Biochemist: How does a nanobody grip a site where greasy strand residues lie among charged side chains and exposed backbone? The target is a DUF721 domain-containing protein from unclassified Candidatus Omnitrophota.

Target sequence: MPKPIGELLPKVLAHTTEQHRRLLEVQQRWTKAAGKDAAEHTKVVAFRRGVLYVQADDSGSSYALHLEAPQILKRLNAGRPDQRIQDLIVRPG

Starting nanobody: QVQLVESGGGLVQVGGSLRLSCVVSGSISSDYIMGWYRQAPGKRREMVADIYHHAGTDYAGSVKGRFTISRDNAKKTSYLQMNNVKPEDTGVYYCRLETWDEYWGQGTQVTVSS

Predicted complex (target, then binder):
Amino acid sequence: MPKPIGELLPKVLAHTTEQHRRLLEVQQRWTKAAGKDAAEHTKVVAFRRGVLYVQADDSGSSYALHLEAPQILKRLNAGRPDQRIQDLIVRPG
Amino acid sequence: QVQLVESGGGLVQVGGSLRLSCVVSGSISSDYIMGWYRQAPGKRREMVADIYHHAGTDYAGSVKGRFTISRDNAKKTSYLQMNNVKPEDTGVYYCRLETWDEYWGQGTQVTVSS
């Protein structure tokens, strides 16, 4: 699992800072990982405890993302054993 | 109105086995993660096992090879099979459900006796 990179703050705050950094990194890679059509109708909104939270524009986009989630996770995790994303949770919306 | 009810806790001898269950009642989304955490007196609550919606499982190092988490999505139930238990496994075991919100059960006591 990734180590906190934050300053000499409490472990809780350091984990939050690391999660924000990982969120930004995933957001930058989202279109490639999810594909152009899916990315156009979805937004990565949070990363907590190794879980990626994604909001979809509608139920159709949510369903499509749900079906592709294992492959999307595989693409996001490729070459990153120290920064694995454990799961992806979708909310329509 | 979401409730998690643990069962299966109790007294077990060192080296023995115990199976915990957690049933979710109420309306929840189709995408959820279930897990088991534990807390010994005077210690922080620690992760034991998680079972993900799209990915497999994850375990604390201290329980790998001895404990197995599983789920039955039709029953909205998770199970923790505890084998070859040790005194260090004593504590209150809490079921955890994660969706966009987080829910916890009330806990079930597991006591490992010599």

Structural biologist: It has to cover the nonpolar patches while satisfying the polar groups nearby. Every structure and binding verdict here is a prediction, not a measurement. Numbering runs sequentially along each chain, without an antibody scheme.

Biochemist: What do E98->V and W100->F do in the binder's CDR3?

Structural biologist: E98 forms a salt bridge with target R49 and a hydrogen bond with target Y53. W100 lies against target V45, Y53, V54, V90 and R91. Predicted affinity is about unchanged. V98 loses both polar links, while F100 keeps much of the packing, so a smaller ring seems tolerable.

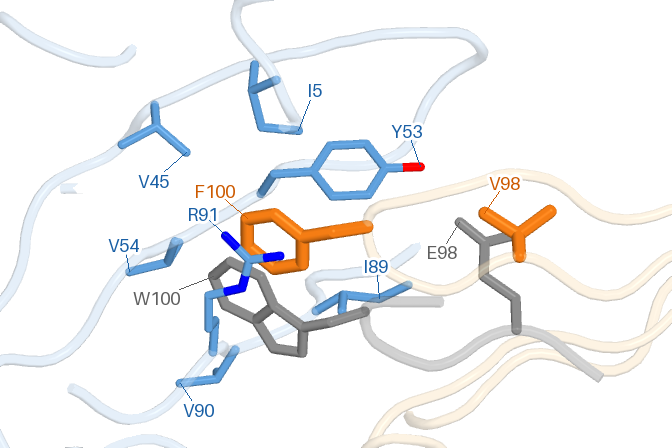
W100->F and E98->V near target V45, Y53 and I89, with old side chains gray, new ones orange and target residues blue. Throughout, dashed lines are the polar contacts of just the one model drawn; a bond that most other predictions lack is treated as absent in the text.

Biochemist: And I33->W in CDR1 with Y52->T in CDR2?

Structural biologist: I33 rests on target V51 and I89, and Y52 on target Q86 and D87. Computed binding goes down. No reliable pose emerges, and either swap could be responsible.

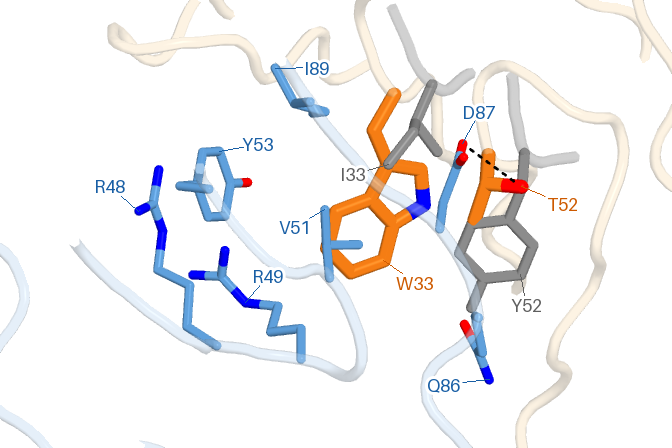
I33->W and Y52->T near target V51, Q86, D87 and I89.

Biochemist: What about R96->Y in CDR3?

Structural biologist: R96 sits near target R49, positive beside positive. The candidate is a poorer predicted binder. Its placement is uncertain, and the contacts don't explain the loss.

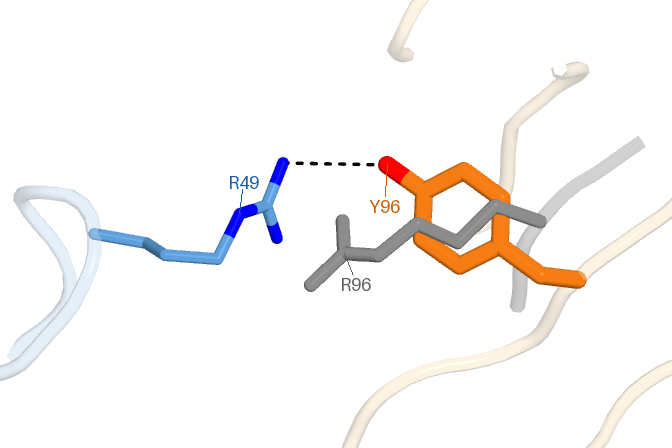
R96->Y beside target R49.

Biochemist: And reversing the charge with R96->D?

Structural biologist: That replaces the same arginine near target R49. The predicted effect is negative, with no dependable pose. Simple electrostatics suggests the opposite, so R96 may have another role, perhaps supporting its own loop.

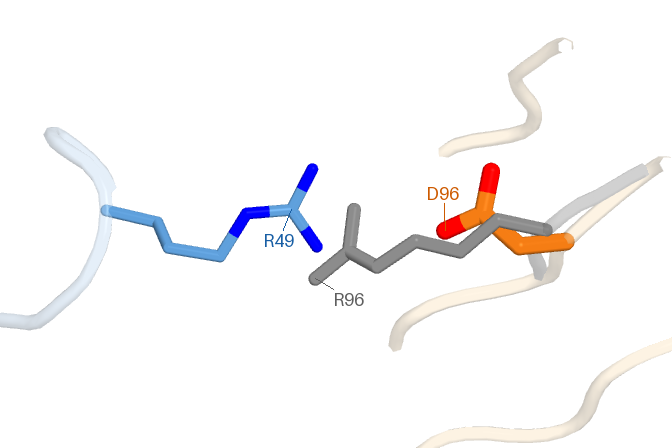
R96->D beside target R49.

Biochemist: What does Y52->T do alone?

Structural biologist: It removes the ring lying on target Q86 and D87. This candidate is expected to be a weaker binder. Its pose is unresolved, but threonine may be too short to cover that surface.

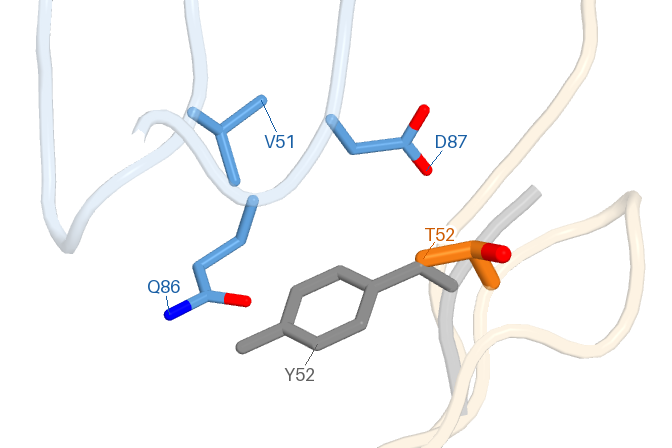
Y52->T, laid onto the baseline's pose, near target V51, Q86 and D87.

Biochemist: And Y52->T with H53->K?

Structural biologist: Besides Y52's packing, this changes H53, which touches target H66 and hydrogen-bonds through its backbone to target D87. Predicted affinity is lower, without a clear pose. Lysine evidently doesn't rescue the threonine swap.

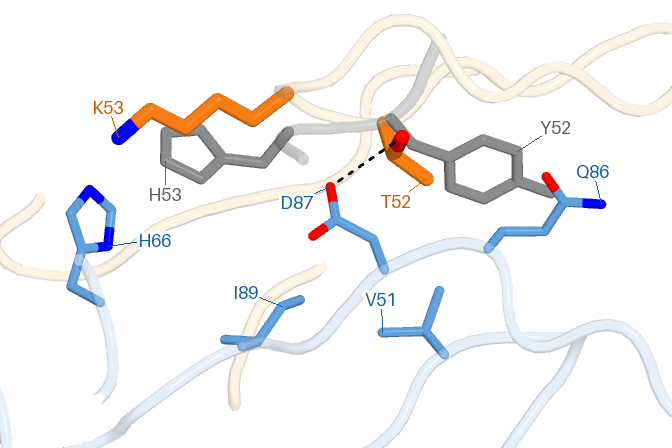
Y52->T and H53->K near target H66, Q86 and D87.

Biochemist: How about D31->S with R96->I?

Structural biologist: D31, in CDR1, touches target I89 and hydrogen-bonds to target H66 and the V90 backbone; R96 neighbors target R49. Computed binding drops. The complex is too uncertain to interpret, though the loss fits the other R96 replacements.

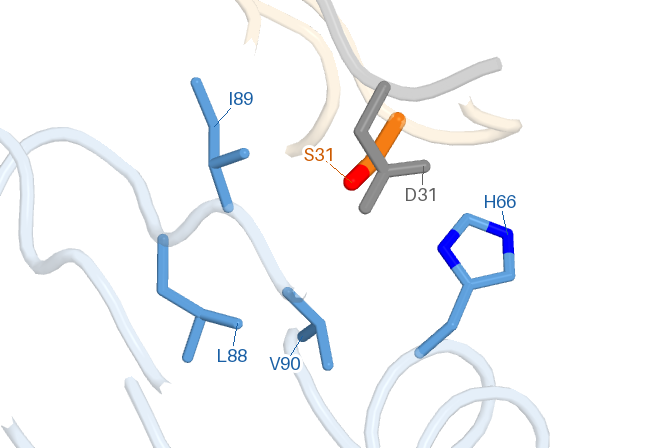
D31->S near target H66, I89 and V90.

Biochemist: What happens with H53->Y and W100->D?

Structural biologist: H53 contacts target H66 and D87, while W100 covers the patch around target V45 and Y53. The result is a poorer predicted binder, with no settled pose. I suspect the carboxylate on a greasy surface, but the swaps aren't separated.

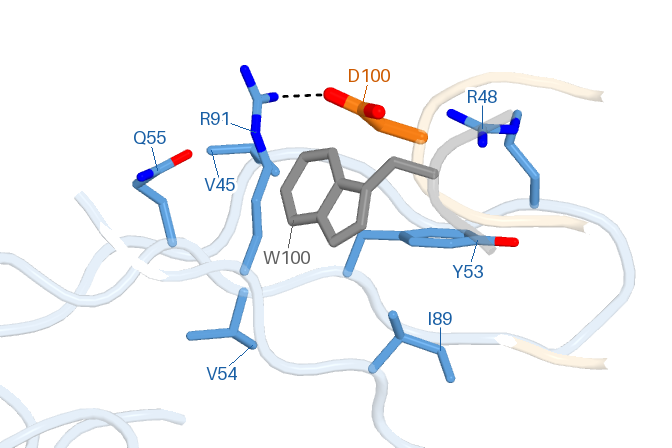
W100->D near target V45, Y53 and V54.

Biochemist: And E98->G?

Structural biologist: That deletes the side chain bonded to target R49 and Y53. The predicted effect is roughly neutral, and the starting design remains the baseline. G98 makes no lasting contact, and W100 loses target V90. Glutamate's bonds may barely repay the cost of shedding water.

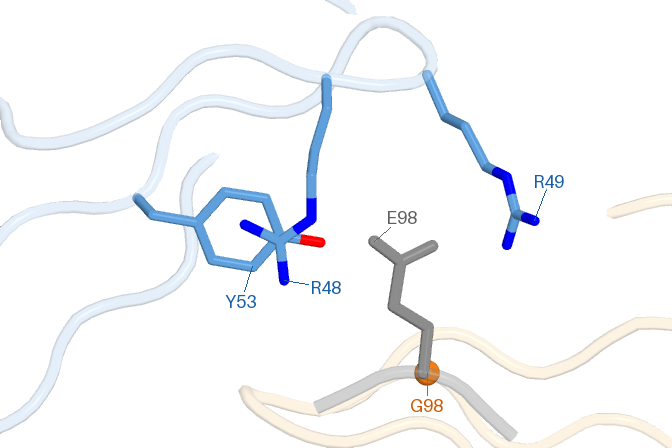
E98->G near target R48, R49 and Y53.

Biochemist: What about Y52->N?

Structural biologist: Again the ring against target Q86 and D87 goes. Predicted affinity is lower. There is no trustworthy pose, but a small amide seems no substitute for a broad aromatic face.

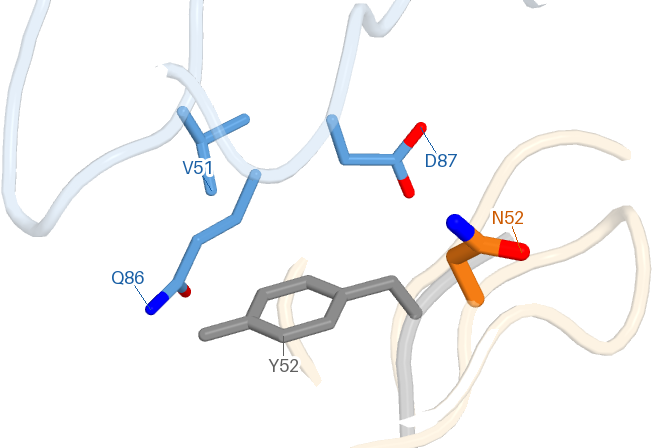
Y52->N near target V51, Q86 and D87.

Biochemist: And I33->W with W100->E?

Structural biologist: I33 covers target V51 and I89, and W100 the patch around target V45. This is expected to be a weaker binder. With no firm placement, crowding at 33 and buried charge at 100 are both only possibilities.

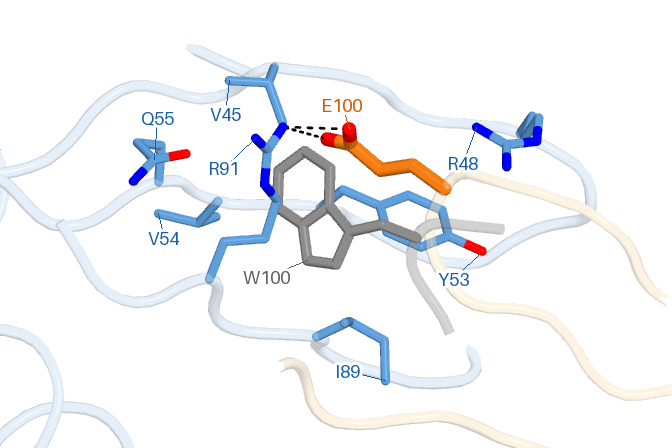
W100->E near target V45, Y53 and V54.

Biochemist: What do D31->E and Y32->W do in CDR1?

Structural biologist: D31 contacts target H66, I89 and V90, whereas Y32 only grazes target I89. Computed binding goes up, and this becomes the baseline. E31 keeps the hydrogen bond to target V90's backbone and now packs against that residue, while W32 still only grazes I89. Binder H54 gains target L88, though H53 loses target H66 and W100 loses V90. Glutamate's reach may help, but either swap could deserve the credit.

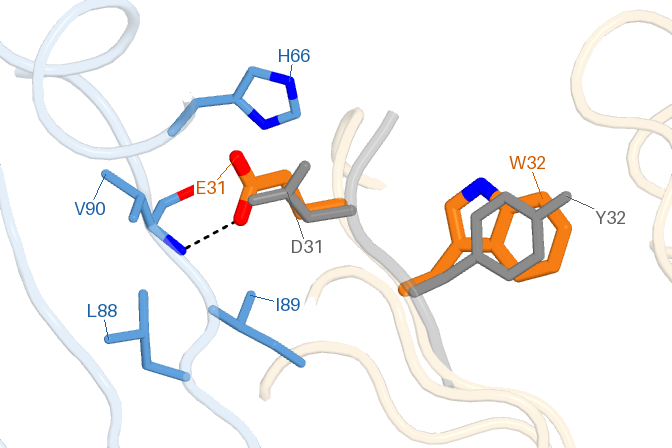
D31->E and Y32->W near target H66, I89 and V90.

Biochemist: From there, what about H54->T in CDR2?

Structural biologist: H54 nestles against target H66, A69 and L88, hydrogen-bonding to H66, D87 and the L88 backbone. Predicted affinity is far lower. No convincing pose remains; threonine probably can't bridge helix and strand as the imidazole does.

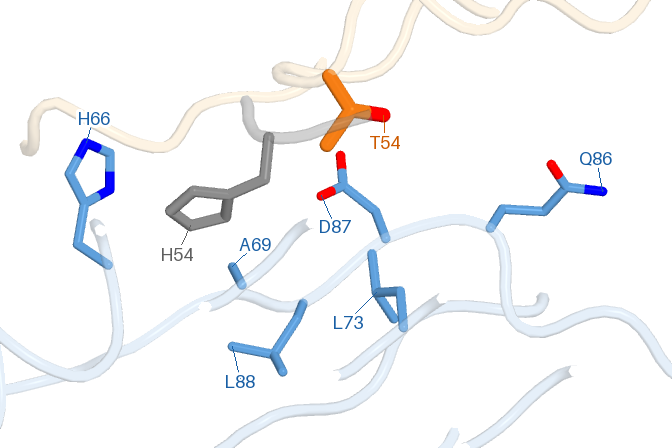
H54->T near target H66, A69, D87 and L88.

Biochemist: And I33->V with Y52->I?

Structural biologist: I33 now touches target V51, D87 and I89, with Y52 against target Q86 and D87. The candidate is a much poorer predicted binder, lacking a reliable pose. Both side chains shrink, so lost packing is plausible.

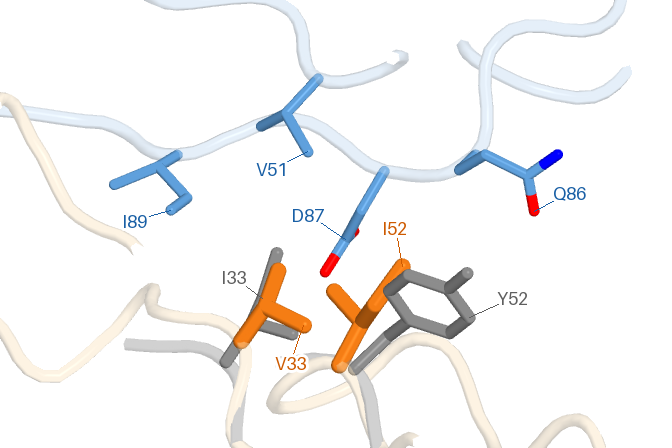
Y52->I and I33->V, laid onto the baseline's pose, near target V51, Q86, D87 and I89.

Biochemist: What about exchanging rings, with Y52->H and H54->Y?

Structural biologist: Y52 lies on target Q86 and D87, and H54 bonds to target H66, D87 and L88. The predicted effect is negative. H52 keeps the packing and adds a hydrogen bond to D87. Y54 contacts target A69, P70, L73 and D87 but loses H66 and L88, and binder I33 loses target I89. Those losses may outweigh the gains.

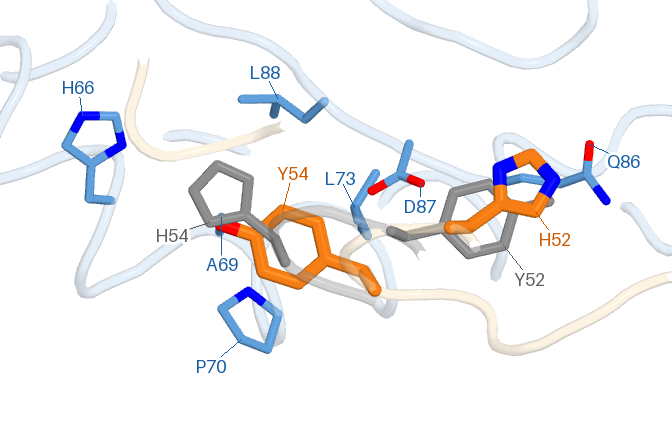
H54->Y and Y52->H near target H66, P70, L73 and D87.

Biochemist: And T99->S in CDR3?

Structural biologist: T99 only brushes target I89. This candidate is expected to be a stronger binder and becomes the baseline. S99 lightly touches target Y53 and I89, which hardly explains the gain; dropping a methyl might let the loop settle.

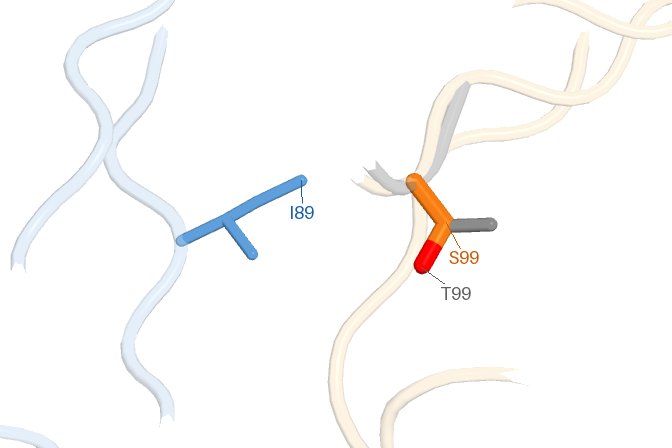
T99->S beside target I89.

Biochemist: What does E98->D do?

Structural biologist: E98 leans on target R49, salt-bridges to it and hydrogen-bonds to target Y53. Predicted affinity is higher, so the swap carries forward. D98 keeps both polar links and packs against target Y53. Binder E102 gains a salt bridge to R49, Y52 hydrogen-bonds to target Q86, and W100 regains target V90. Since valine and glycine changed little earlier, the benefit may come from how the shorter acid seats the loop.

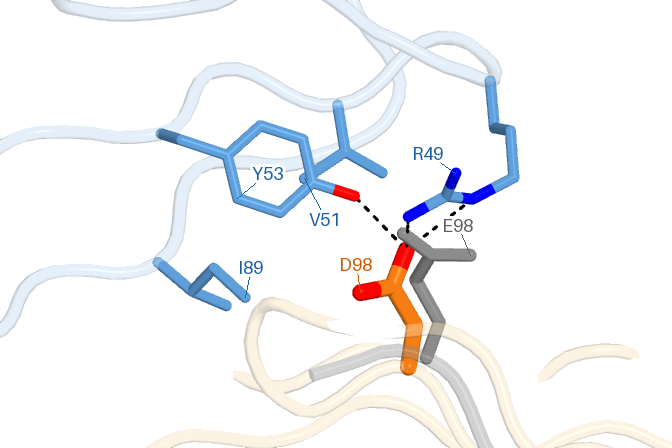
E98->D near target R49 and Y53.

Biochemist: And H53->Y with W100->F?

Structural biologist: H53 has just its backbone hydrogen bond to target D87. W100 spans target V45, Y53, V54, Q55 and I89 through R91, with a backbone hydrogen bond to target R48. Computed binding rises, and both swaps stay. Binder Y53 adds packing against target H66, and F100 keeps all those contacts except Q55. Binder E31 pairs backbone to backbone with target V90 and S30 meets target R91, although H54 loses its hydrogen bonds to H66 and L88, and Y52 its bond to Q86. The rings may fit better together, but neither is tested alone.

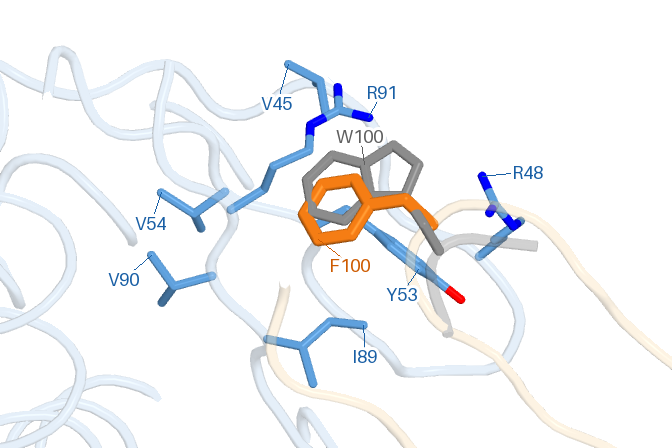
W100->F near target V45, Y53, I89 and R91.

Biochemist: Which design comes out best?

Structural biologist: That one, carrying D31->E, Y32->W, H53->Y, E98->D, T99->S and W100->F. It is a far better predicted binder than the start, with a confidently modelled interface.

Final nanobody: QVQLVESGGGLVQVGGSLRLSCVVSGSISSEWIMGWYRQAPGKRREMVADIYYHAGTDYAGSVKGRFTISRDNAKKTSYLQMNNVKPEDTGVYYCRLDSFDEYWGQGTQVTVSS

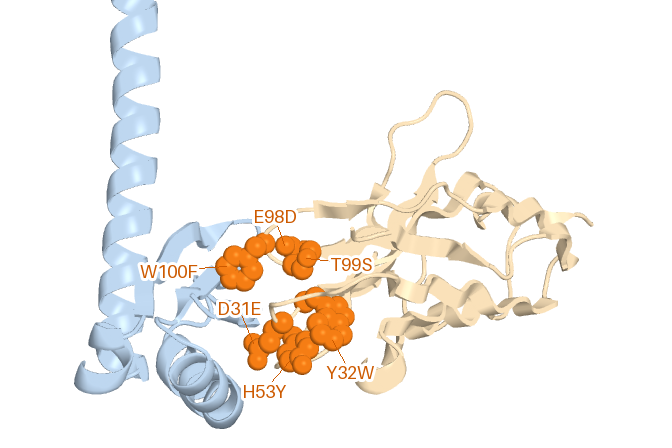
The final complex, target pale blue and binder pale orange, with side chains that differ from the start as orange spheres.

Biochemist: So what does this target want?

Structural biologist: The predictions favor an aromatic at binder position 100 over target V45, Y53, V54 and I89 through R91, with isoleucine kept at 33 against target V51 and I89. In CDR2 they favor tyrosine at 52 on target Q86 and D87, histidine at 54 between helix and strand, and tyrosine at 53 against target H66, at least alongside F100. Glutamate at 31, introduced with W32, engages target V90's backbone.

In CDR3 they favor serine at 99 and aspartate at 98 against target Y53, with E102 ultimately supplying the salt bridge to target R49. They argue against non-aromatic side chains at 52, threonine at 54 and replacing R96, despite its like-charged neighbor. Acids at 100 and tryptophan at 33 also look unfavorable, though they appear only in paired swaps.